User: The target is the Bacterial formylmethanofuran dehydrogenase subunit B, possibly just one domain of it, and the binder is a 92-residue minibinder.
Target sequence: MSVFTELVGNIKKRKNVLLLTGYLCDEMELGGRKLSDFAAQIALKLDLPVAATGSSAVPLKEKGVRATRKALAEMVNLTRFPYWGDPITAQRPEMMVFIGYPARMLKSVLPAVKGMETVVLGNMSMKDATFSLPDASLNQYQKNLESLIGSL
Starting binder sequence: LIELYEKAEKAALEKNNEEALSLLKELKKEAEKSDNKEGAELVSNFIDFLMYVVENGDVGDDDVEQVKNIDIDEVTEEALGLVQVQIDYLLQ

A model of the two together, with the target as the first chain:
């Protein structure tokens, strides 16, 4: 059983998963595709709501994704309270999945996220995440995302 | 702490990087005086990220040249927001 099949299985058994899309989604291309295209495939196949930073919400909405423009700071702050006060999900997410955030930003953010599992779908491994894709060249990162999406 | 954050925010948004870095270093020192050591560490981490962005004009991901095309003003505003929400949490 591949690592990606196990990760997908863990995501699918959670009732509330939130995908967070970052600044690289509109800027990074992997094999001629924007990272936002990979994020949209993940969101659509898993039927996930998306908290999208800045302008990344627009291309996701155009692809049919349930994307809401949310600042990362806003989402981190929500995790600190015992009550879930945002309609982006019906309940506090059991898992937040990050794609397209700069690694240095995630290093500061992950320790501040409380009360849920964290998954990082990047090209640099994040030790403070519950699960993180391994360090990868951009070519291998593309293959990692394709393998993940293929296992959905 | 709030007044010092607001001065640092103004300097960073105005691209007065030398003043912003000086104010952020002072803000970090003031946050470290908190009895809430876990909260102070989180504020300090966000300030470190913001100082990196202000000083370098980038986010420092060595393996991703495409990060040069990121709207650094948007990242700066986000990093400021992270510092602000963590300061507000620390003061609760």
């Amino acid at each position: 059983m591949s690592v990606f099949t196990e990760l997908v299985g863990n995501i699918k058994k959670r009732k509330n998963v939130l995908l967070l899309t970052g600044y690289l989604c509109d800027e990074m291309e992997l094999g001629g595709r924007k990272l936002s295209d990979f994020a949209a495939q993940i969101a659509l196949k898993l039927d996930l709501p998306v908290a999208a930073t800045g302008s990344s919400a627009v291309p996701l909405k155009e692809k049919g994704v349930r994307a809401t423009r949310k600042a990362l700071a806003e989402m981190v702050n929500l995790t600190r309270f015992p009550y879930w006060g945002d309609p982006i999900t019906a309940q506090r997410p059991e898992m937040m999945v990050f794609i397209g955030y700069p690694a240095r930003m995630l290093k500061s953010v992950l320790p501040a996220v409380k009360g849920m599992e964290t998954v990082v779908l990047g090209n640099m491994s994040m030790k403070d995440a519950t699960f993180s894709l391994p360090d990868a060249s951009l070519n291998q990162y593309q293959k990692n995302l394709e393998s993940l999406i293929g296992s959905l | 702490l709030i007044e010092l954050y607001e001065k640092a925010e103004k300097a960073a948004l105005e691209k007065n990087n030398e003043e912003a870095l000086s104010l952020l270093k002072e803000l970090k020192k003031e946050a470290e005086k908190s009895d809430n050591k876990e909260g102070a560490e989180l504020v300090s981490n966000f300030i470190d990220f913001l100082m990196y962005v202000v000083e370098n004009g980038d986010v420092g991901d060595d393996d991703v040249e495409q990060v040069k095309n990121i709207d650094i003003d948007e990242v700066t505003e986000e990093a400021l927001g992270l510092v602000q929400v963590q300061i507000d949490y620390l003061l609760q």
The structures here are computer models, and whether each change helps, hurts or leaves binding alone was likewise judged by computation, not measured. Take the starting design as the first running best. What happens with a design that makes two changes, Y52->E in helix 3 and Q66->M in helix 4?

Expert: This design is predicted to bind worse than the starting design, so neither change is kept. The binder's Y52 lies against the target's R104. E52 still touches R104 and adds a salt bridge to it, while M66 trades Q66's contact with the target's M28 for one with L138. A likely reason is that a small charged side chain replaces the broad aromatic surface of tyrosine, but with two changes made together, the blame can't be assigned.

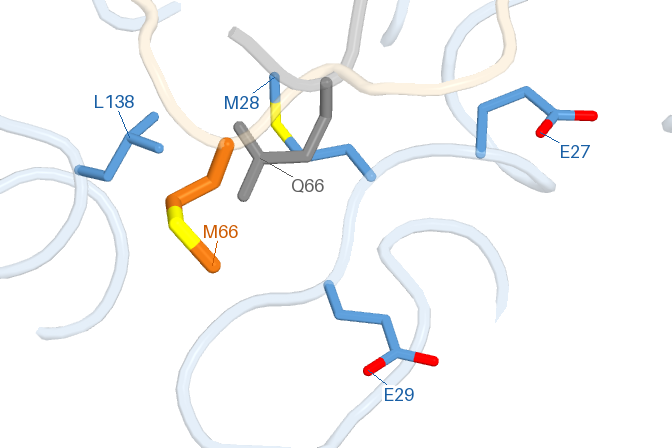
Close-up of Q66->M on the binder (old side chain gray, new one orange), with target residues E27, M28, E29 and L138 in blue. Only one of the repeated predictions is pictured each time, with dashes for its possible hydrogen bonds; only those that persist from model to model count as bonds in the text.

User: Back to the starting design, then. What does V85->L do, in helix 5?

Expert: It is predicted to destabilize the complex, and V85 stays. The valine sits against the target's N77. The leucine keeps that contact and also reaches A73, yet two contacts elsewhere disappear from the model: V64 with the target's M28, and the hydrogen bond from Q86 to the target's R80. Perhaps the bulkier side chain fits less easily here and disturbs its surroundings. More contact at one position doesn't guarantee a better interface.

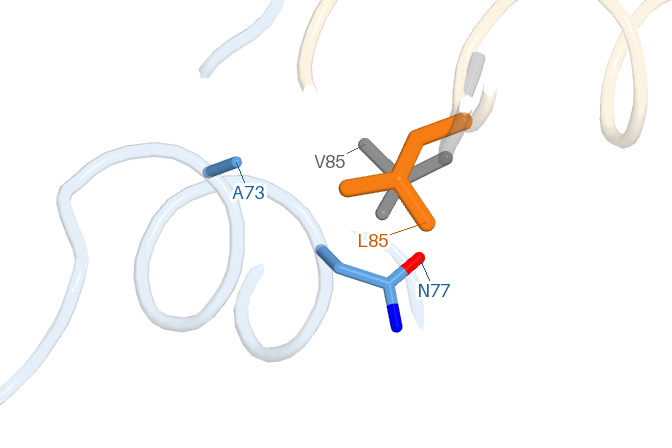
Close-up of V85->L, with target residues A73 and N77.

User: Another double change on the same running best: E38->Q in helix 3 and E78->Y in helix 5. How does it fare?

Expert: Far worse, by prediction, and the running best is unchanged. E38 forms a salt bridge with the target's K114. E78 is busier: its side chain hydrogen-bonds to Y23 and to the backbone of L72 and A73, and it also touches A71 and M105. With both changes, the model no longer places the binder reliably on the target, so there are no new contacts to compare. Glutamine has no charge to offer K114, and tyrosine lacks the carboxylate of E78, so either loss could matter. This design doesn't separate them.

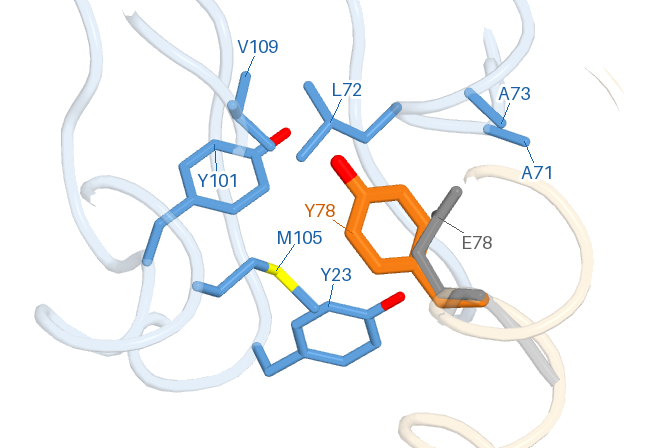
Close-up of E78->Y, the variant laid onto the earlier design's pose, with target residues Y23, A71, L72, A73, Y101, M105 and V109.

User: What about L42->P, in helix 3?

Expert: That design is predicted to bind worse, so L42 remains. The leucine nestles against the target's P111 and A112, a small nonpolar patch. P42 keeps only a faint contact with A112 and another with R80. Proline is smaller than leucine and tends to disrupt helices, so both the lost nonpolar surface and a strained helix 3 are plausible causes.

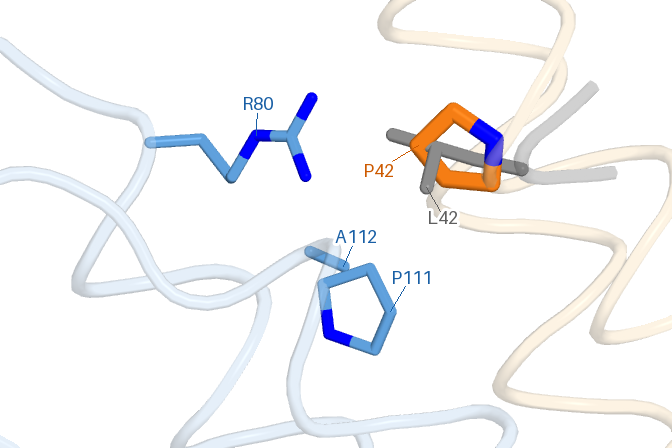
Close-up of L42->P, with target residues R80, P111 and A112.

User: And L82->R, in helix 5?

Expert: The complex is predicted to be strongly destabilized, and the change is dropped. L82 fills a nonpolar spot formed by the target's A73, V76 and V109; R82 holds on only to A73. The damage spreads in the model to helix 3, where E38 loses its salt bridge with K114, N45 its contact with S108, and F46 its contact with A112. The probable reason is that a long, charged side chain is a poor match for a nonpolar surface.

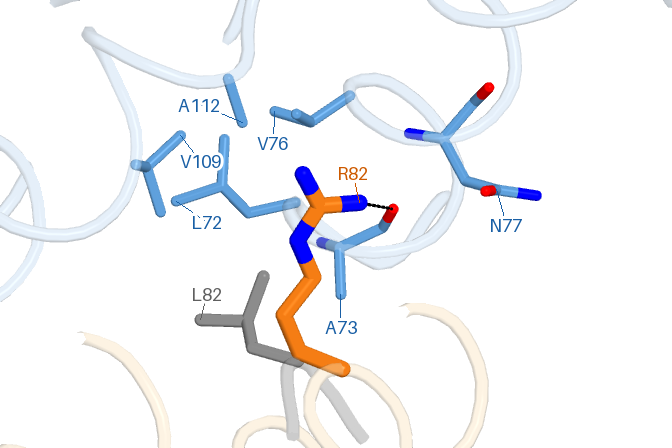
Close-up of L82->R, with target residues L72, A73, V76, N77, V109 and A112.

User: Now two changes in helix 3 together: E38->D and F46->A. What is the outcome?

Expert: This design is predicted to bind better than the starting design. It becomes the running best, and D38 and A46 are both carried forward. The contacts alone would not suggest it. E38 had its salt bridge with the target's K114, while D38 shows no steady contact in this model. F46 had covered S108, V109 and A112, while A46 only grazes S108. The contacts don't explain the gain, and the pair can't be split to say which change brings it.

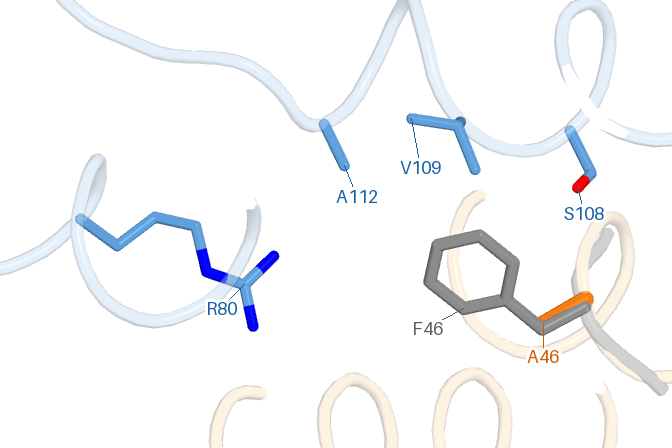
Close-up of F46->A, with target residues R80, S108, V109 and A112.

User: On that new running best, what does D63->E do, in the loop before helix 4?

Expert: Predicted binding is about the same, so D63 stays. The aspartate hydrogen-bonds to the target's N123; the glutamate touches L138 instead. The two side chains carry the same charge and differ only by a little length, which may be why swapping one for the other, and one edge contact for another, matters so little.

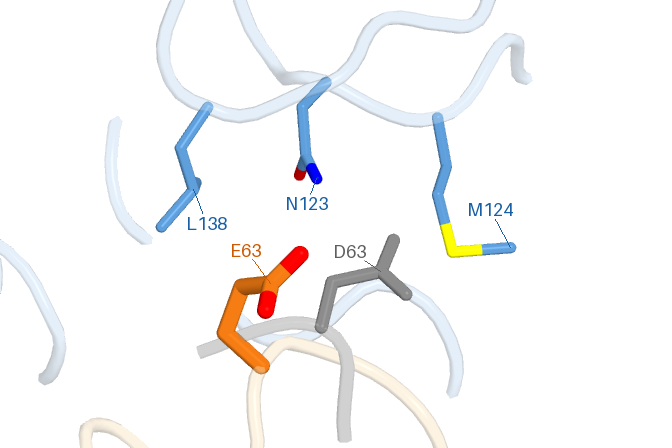
Close-up of D63->E, with target residues N123, M124 and L138.

User: Q86->N, in helix 5?

Expert: The shorter side chain is predicted to stabilize the complex, and N86 joins D38 and A46 in the running best. Q86 hydrogen-bonds to the target's R80, and N86 does the same. Both carry the same amide group, so the chemistry offered to R80 is preserved. The listed contacts don't show where the improvement comes from; a more compact side chain may simply fit better here.

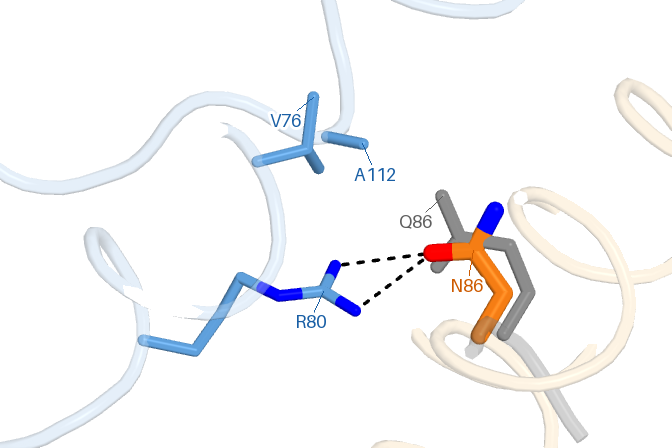
Close-up of Q86->N, with target residues V76, R80 and A112.

User: Position 52 again, this time with a single change: Y52->D. Does it help?

Expert: No, it is predicted to bind worse, and Y52 is kept. As with E52 earlier, the acid touches the target's R104 and forms a salt bridge with it. The binder's E74 even gains contacts, with a hydrogen bond to the backbone of the target's G54 and a salt bridge to R69. Still, the prediction falls. With no second change to confuse matters, the likely inference is that tyrosine's large aromatic surface is worth more against R104 than a small side chain with the opposite charge.

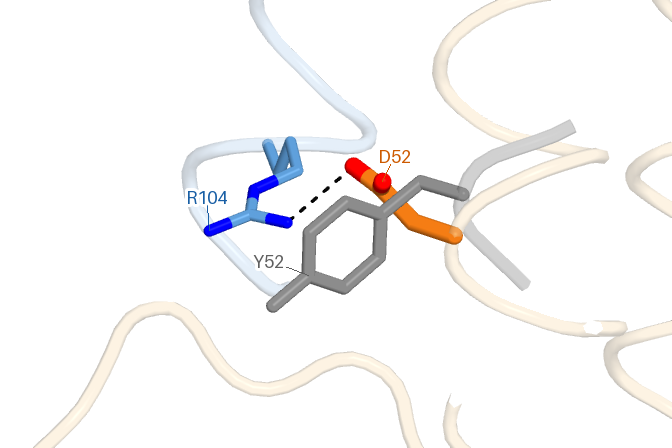
Close-up of Y52->D, with target residue R104.

User: And E78->L alone, in helix 5?

Expert: It is predicted to be far worse, so E78 stays. In the running best, this glutamate hydrogen-bonds to the target's Y23 and to the backbone of L72 and A73, while also lying against A71. With L78, the model again fails to settle on a trustworthy placement for the binder. Leucine is similar in size but can't form any of those hydrogen bonds, so the polar end of E78 is probably what matters. Here the change stands alone, which the earlier design with Y78 couldn't offer.

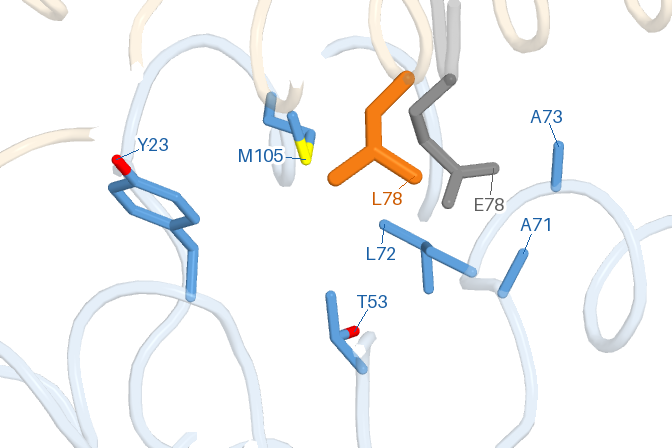
Close-up of E78->L, with target residues Y23, T53, A71, L72, A73 and M105.

User: D63->E once more, now that the running best carries N86. Is the answer different?

Expert: It isn't: the change is again predicted to leave binding about where it was, and D63 is retained. In this model, D63 only brushes the target's N123 and M124, and E63 only brushes N123. A side chain with so little hold on the target probably has little to lose or gain.

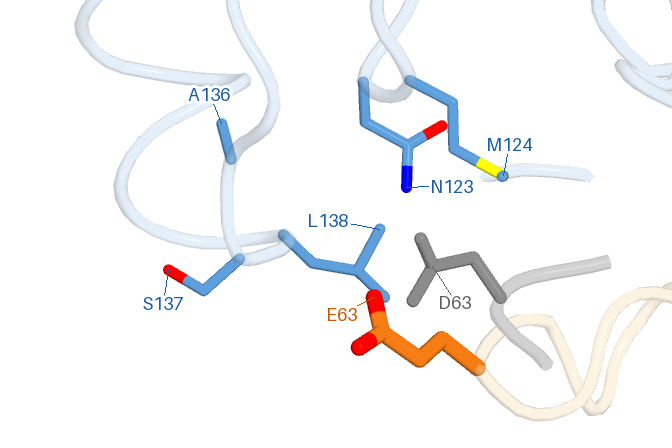
Close-up of D63->E on the later running best, with target residues N123, M124, A136, S137 and L138.

User: What if L82 becomes an aromatic residue, L82->Y?

Expert: The design is predicted to bind worse, though not as badly as with R82, and L82 is kept. Y82 still covers the target's A73 and V109 and adds a hydrogen bond to the backbone of S108. Nearby contacts shift too: N45 now meets S108 through a backbone hydrogen bond instead of packing, N69 reaches E27, E78 reaches M105, and V85 lets go of A73. Tyrosine is larger and more polar than leucine, so it may be a less comfortable fit in this nonpolar spot, even with the extra hydrogen bond.

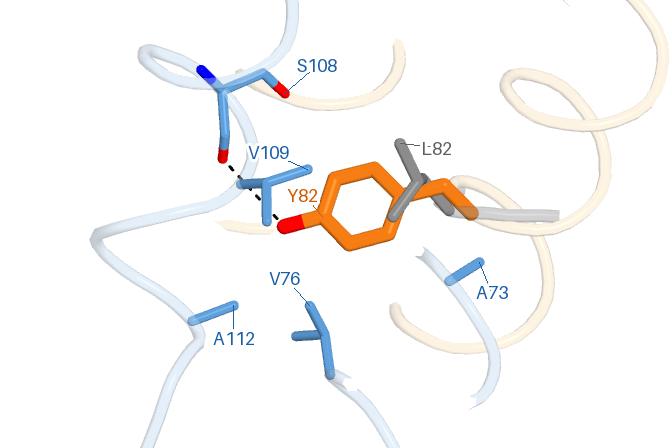
Close-up of L82->Y, with target residues A73, V76, S108, V109 and A112.

User: V64->D, in the loop just before helix 4?

Expert: This one is predicted to bind better. D64 is carried forward, alongside D38, A46 and N86. V64 had no lasting contact with the target in the running best, so little is given up. D64 lies against the target's L138, and the neighboring Q66 gains a hydrogen bond to the backbone of E29. An acid beside a leucine isn't an obvious gain, so the contacts explain this only in part; a polar side chain may simply suit this loop better than an unburied valine.

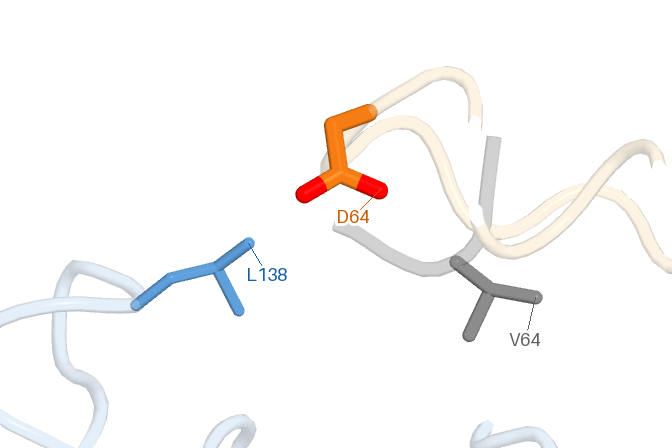
Close-up of V64->D, the old binder laid onto the new pose, with target residue L138.

User: Y89->Q, near the end of helix 5?

Expert: It is predicted to weaken binding, and Y89 stays. Both the tyrosine and the glutamine rest against the target's R80, so the contact survives in name. But the salt bridge from D38 to K114, present in this running best, is lost, as is the hydrogen bond from V85's backbone to R80. Glutamine offers R80 less surface and no aromatic ring, which is a reasonable explanation for the drop.

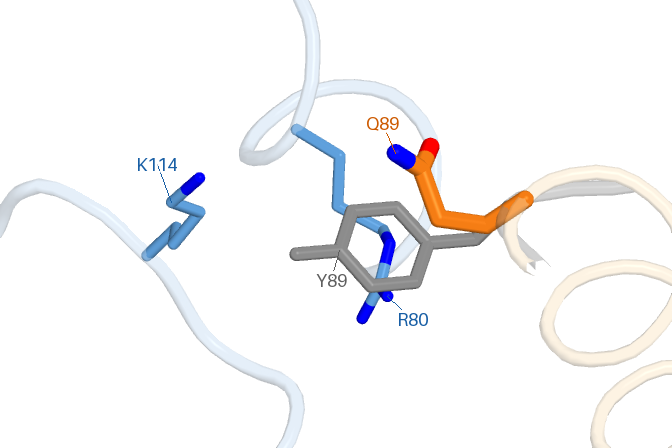
Close-up of Y89->Q, with target residues R80 and K114.

User: Two leucines changed at once: L42->I in helix 3 and L82->P in helix 5. What then?

Expert: A large loss is predicted, and both leucines remain. L42 covers the target's P111 and A112, and L82 covers A73 and V109. With I42 and P82 together, the binder has no dependable placement in the model. Proline within a helix is the more obvious suspect, since it tends to break helical structure, but I42 was never tested alone, so its share is unknown.

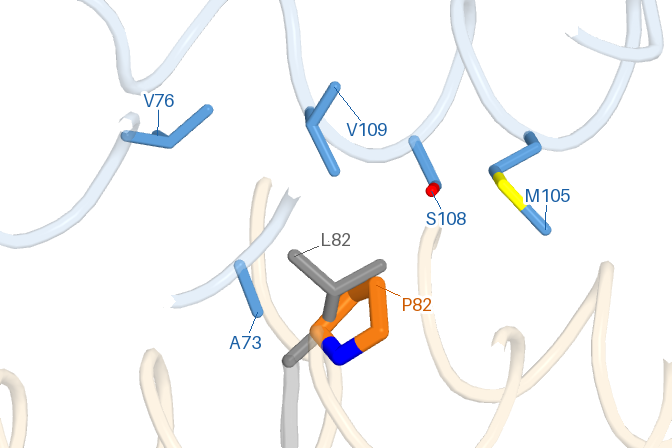
Close-up of L82->P, with target residues A73, V76, M105, S108 and V109.

User: How about E74->L and E78->L together, both in helix 5?

Expert: The pair is predicted to be far worse than the running best, and both glutamates are kept. E74 touches the target's Y23, while E78 makes its hydrogen bonds to Y23 and to the backbone of L72 and A73. The model can't position this variant with any certainty. L78 alone already brought a large predicted loss, and losing the same hydrogen bonds could account for this one. Whether L74 adds harm can't be told.

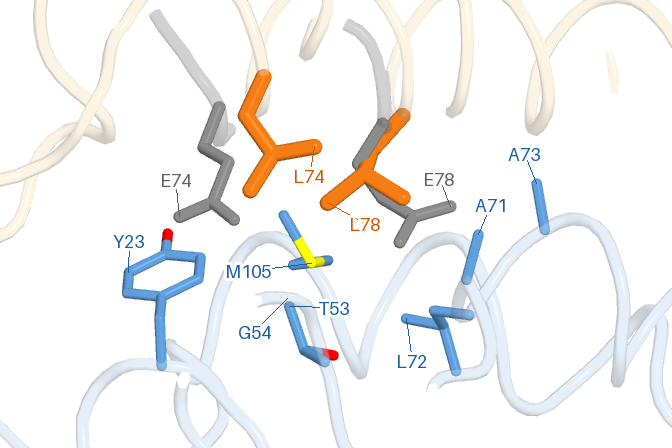
Close-up of E78->L and E74->L, with target residues Y23, T53, G54, A71, L72, A73 and M105.

User: Q66->M returns, now paired with E74->D. Which way does that go?

Expert: Neither way: predicted binding is about unchanged, so Q66 and E74 stay. M66 still lies against the target's M28 and E29 but gives up Q66's hydrogen bond to the backbone of E29. D74 keeps the contact with Y23 and the negative charge. The preserved contacts may explain the level result, although a small gain from one change could be hiding a small loss from the other.

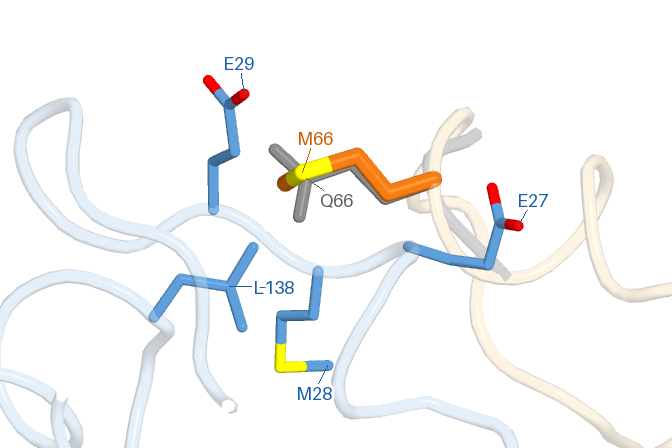
Close-up of Q66->M, with target residues E27, M28, E29 and L138.

User: And D61->M, in the loop after helix 3?

Expert: Binding is predicted to hold about level, and D61 is retained. The aspartate touches the target's P102 and A103, and its side chain hydrogen-bonds to the backbone of A103 and R104. M61 has no lasting contact at all. The contacts would suggest a loss, so they don't explain this result; those hydrogen bonds may be worth little here.

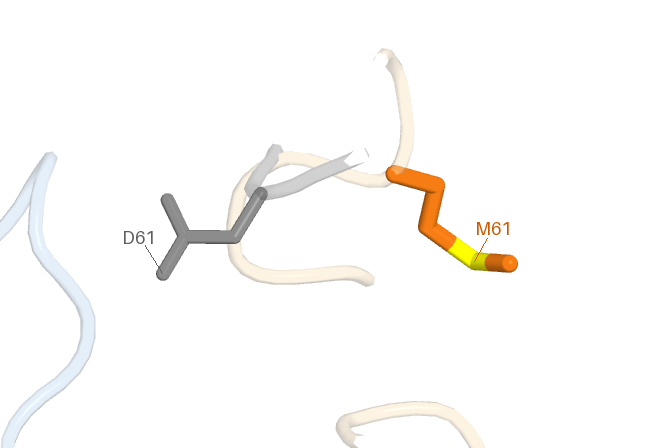
Close-up of D61->M, the old binder laid onto the new pose, with no target residue close enough to be drawn.

User: Which design stands as the overall best, and what does it carry?

Expert: It is the running best with four changes from the start: E38->D, F46->A, V64->D and Q86->N. It is predicted to bind far better than the starting design, with a confidently modelled interface, though real binding remains unknown.
Final binder sequence: LIELYEKAEKAALEKNNEEALSLLKELKKEAEKSDNKDGAELVSNAIDFLMYVVENGDVGDDDDEQVKNIDIDEVTEEALGLVQVNIDYLLQ

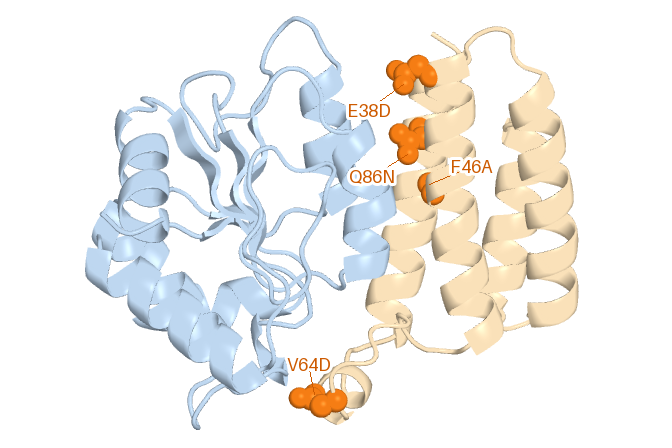
The whole final complex, target in pale blue and binder in pale orange, with the side chains that differ from the start as orange spheres.

User: So what does this target want from a binder?

Expert: The predictions favor, above all, a glutamate at 78, whose side chain hydrogen-bonds to the target's Y23 and to the backbone of L72 and A73. Leucine there is heavily penalized, and tyrosine was too, though only alongside E38->Q.

Next come nonpolar side chains of the right size. L82 belongs against A73 and V109: arginine is much worse, tyrosine worse, and proline failed badly in a pair. L42 suits P111 and A112, where proline is worse and isoleucine remains unresolved. At 85, valine is favored over leucine.

The target's two arginines seem to want aromatic partners: Y52 against R104 and Y89 against R80. Acids at 52 lose out despite their salt bridges, though only aspartate was tested alone, and glutamine at 89 is also worse. Beside Y89, a short amide, N86, is preferred for R80.

Other positions are more forgiving. Glutamate does as well as aspartate at 63, and methionine does as well as aspartate at 61. Q66->M and E74->D are tolerated together. In the loop at 64, aspartate is favored over valine. D38 and A46 help as a pair, with the credit unassigned, so filling the space near S108 and V109 with a large ring at 46 isn't essential.

What to avoid, then, is proline in the contacting helices, charge in the nonpolar spot at 82, and the loss of E78's hydrogen bonds. Counting contacts is also a poor guide: some changes that added them are predicted to bind worse, and some that removed them are predicted to bind as well or better.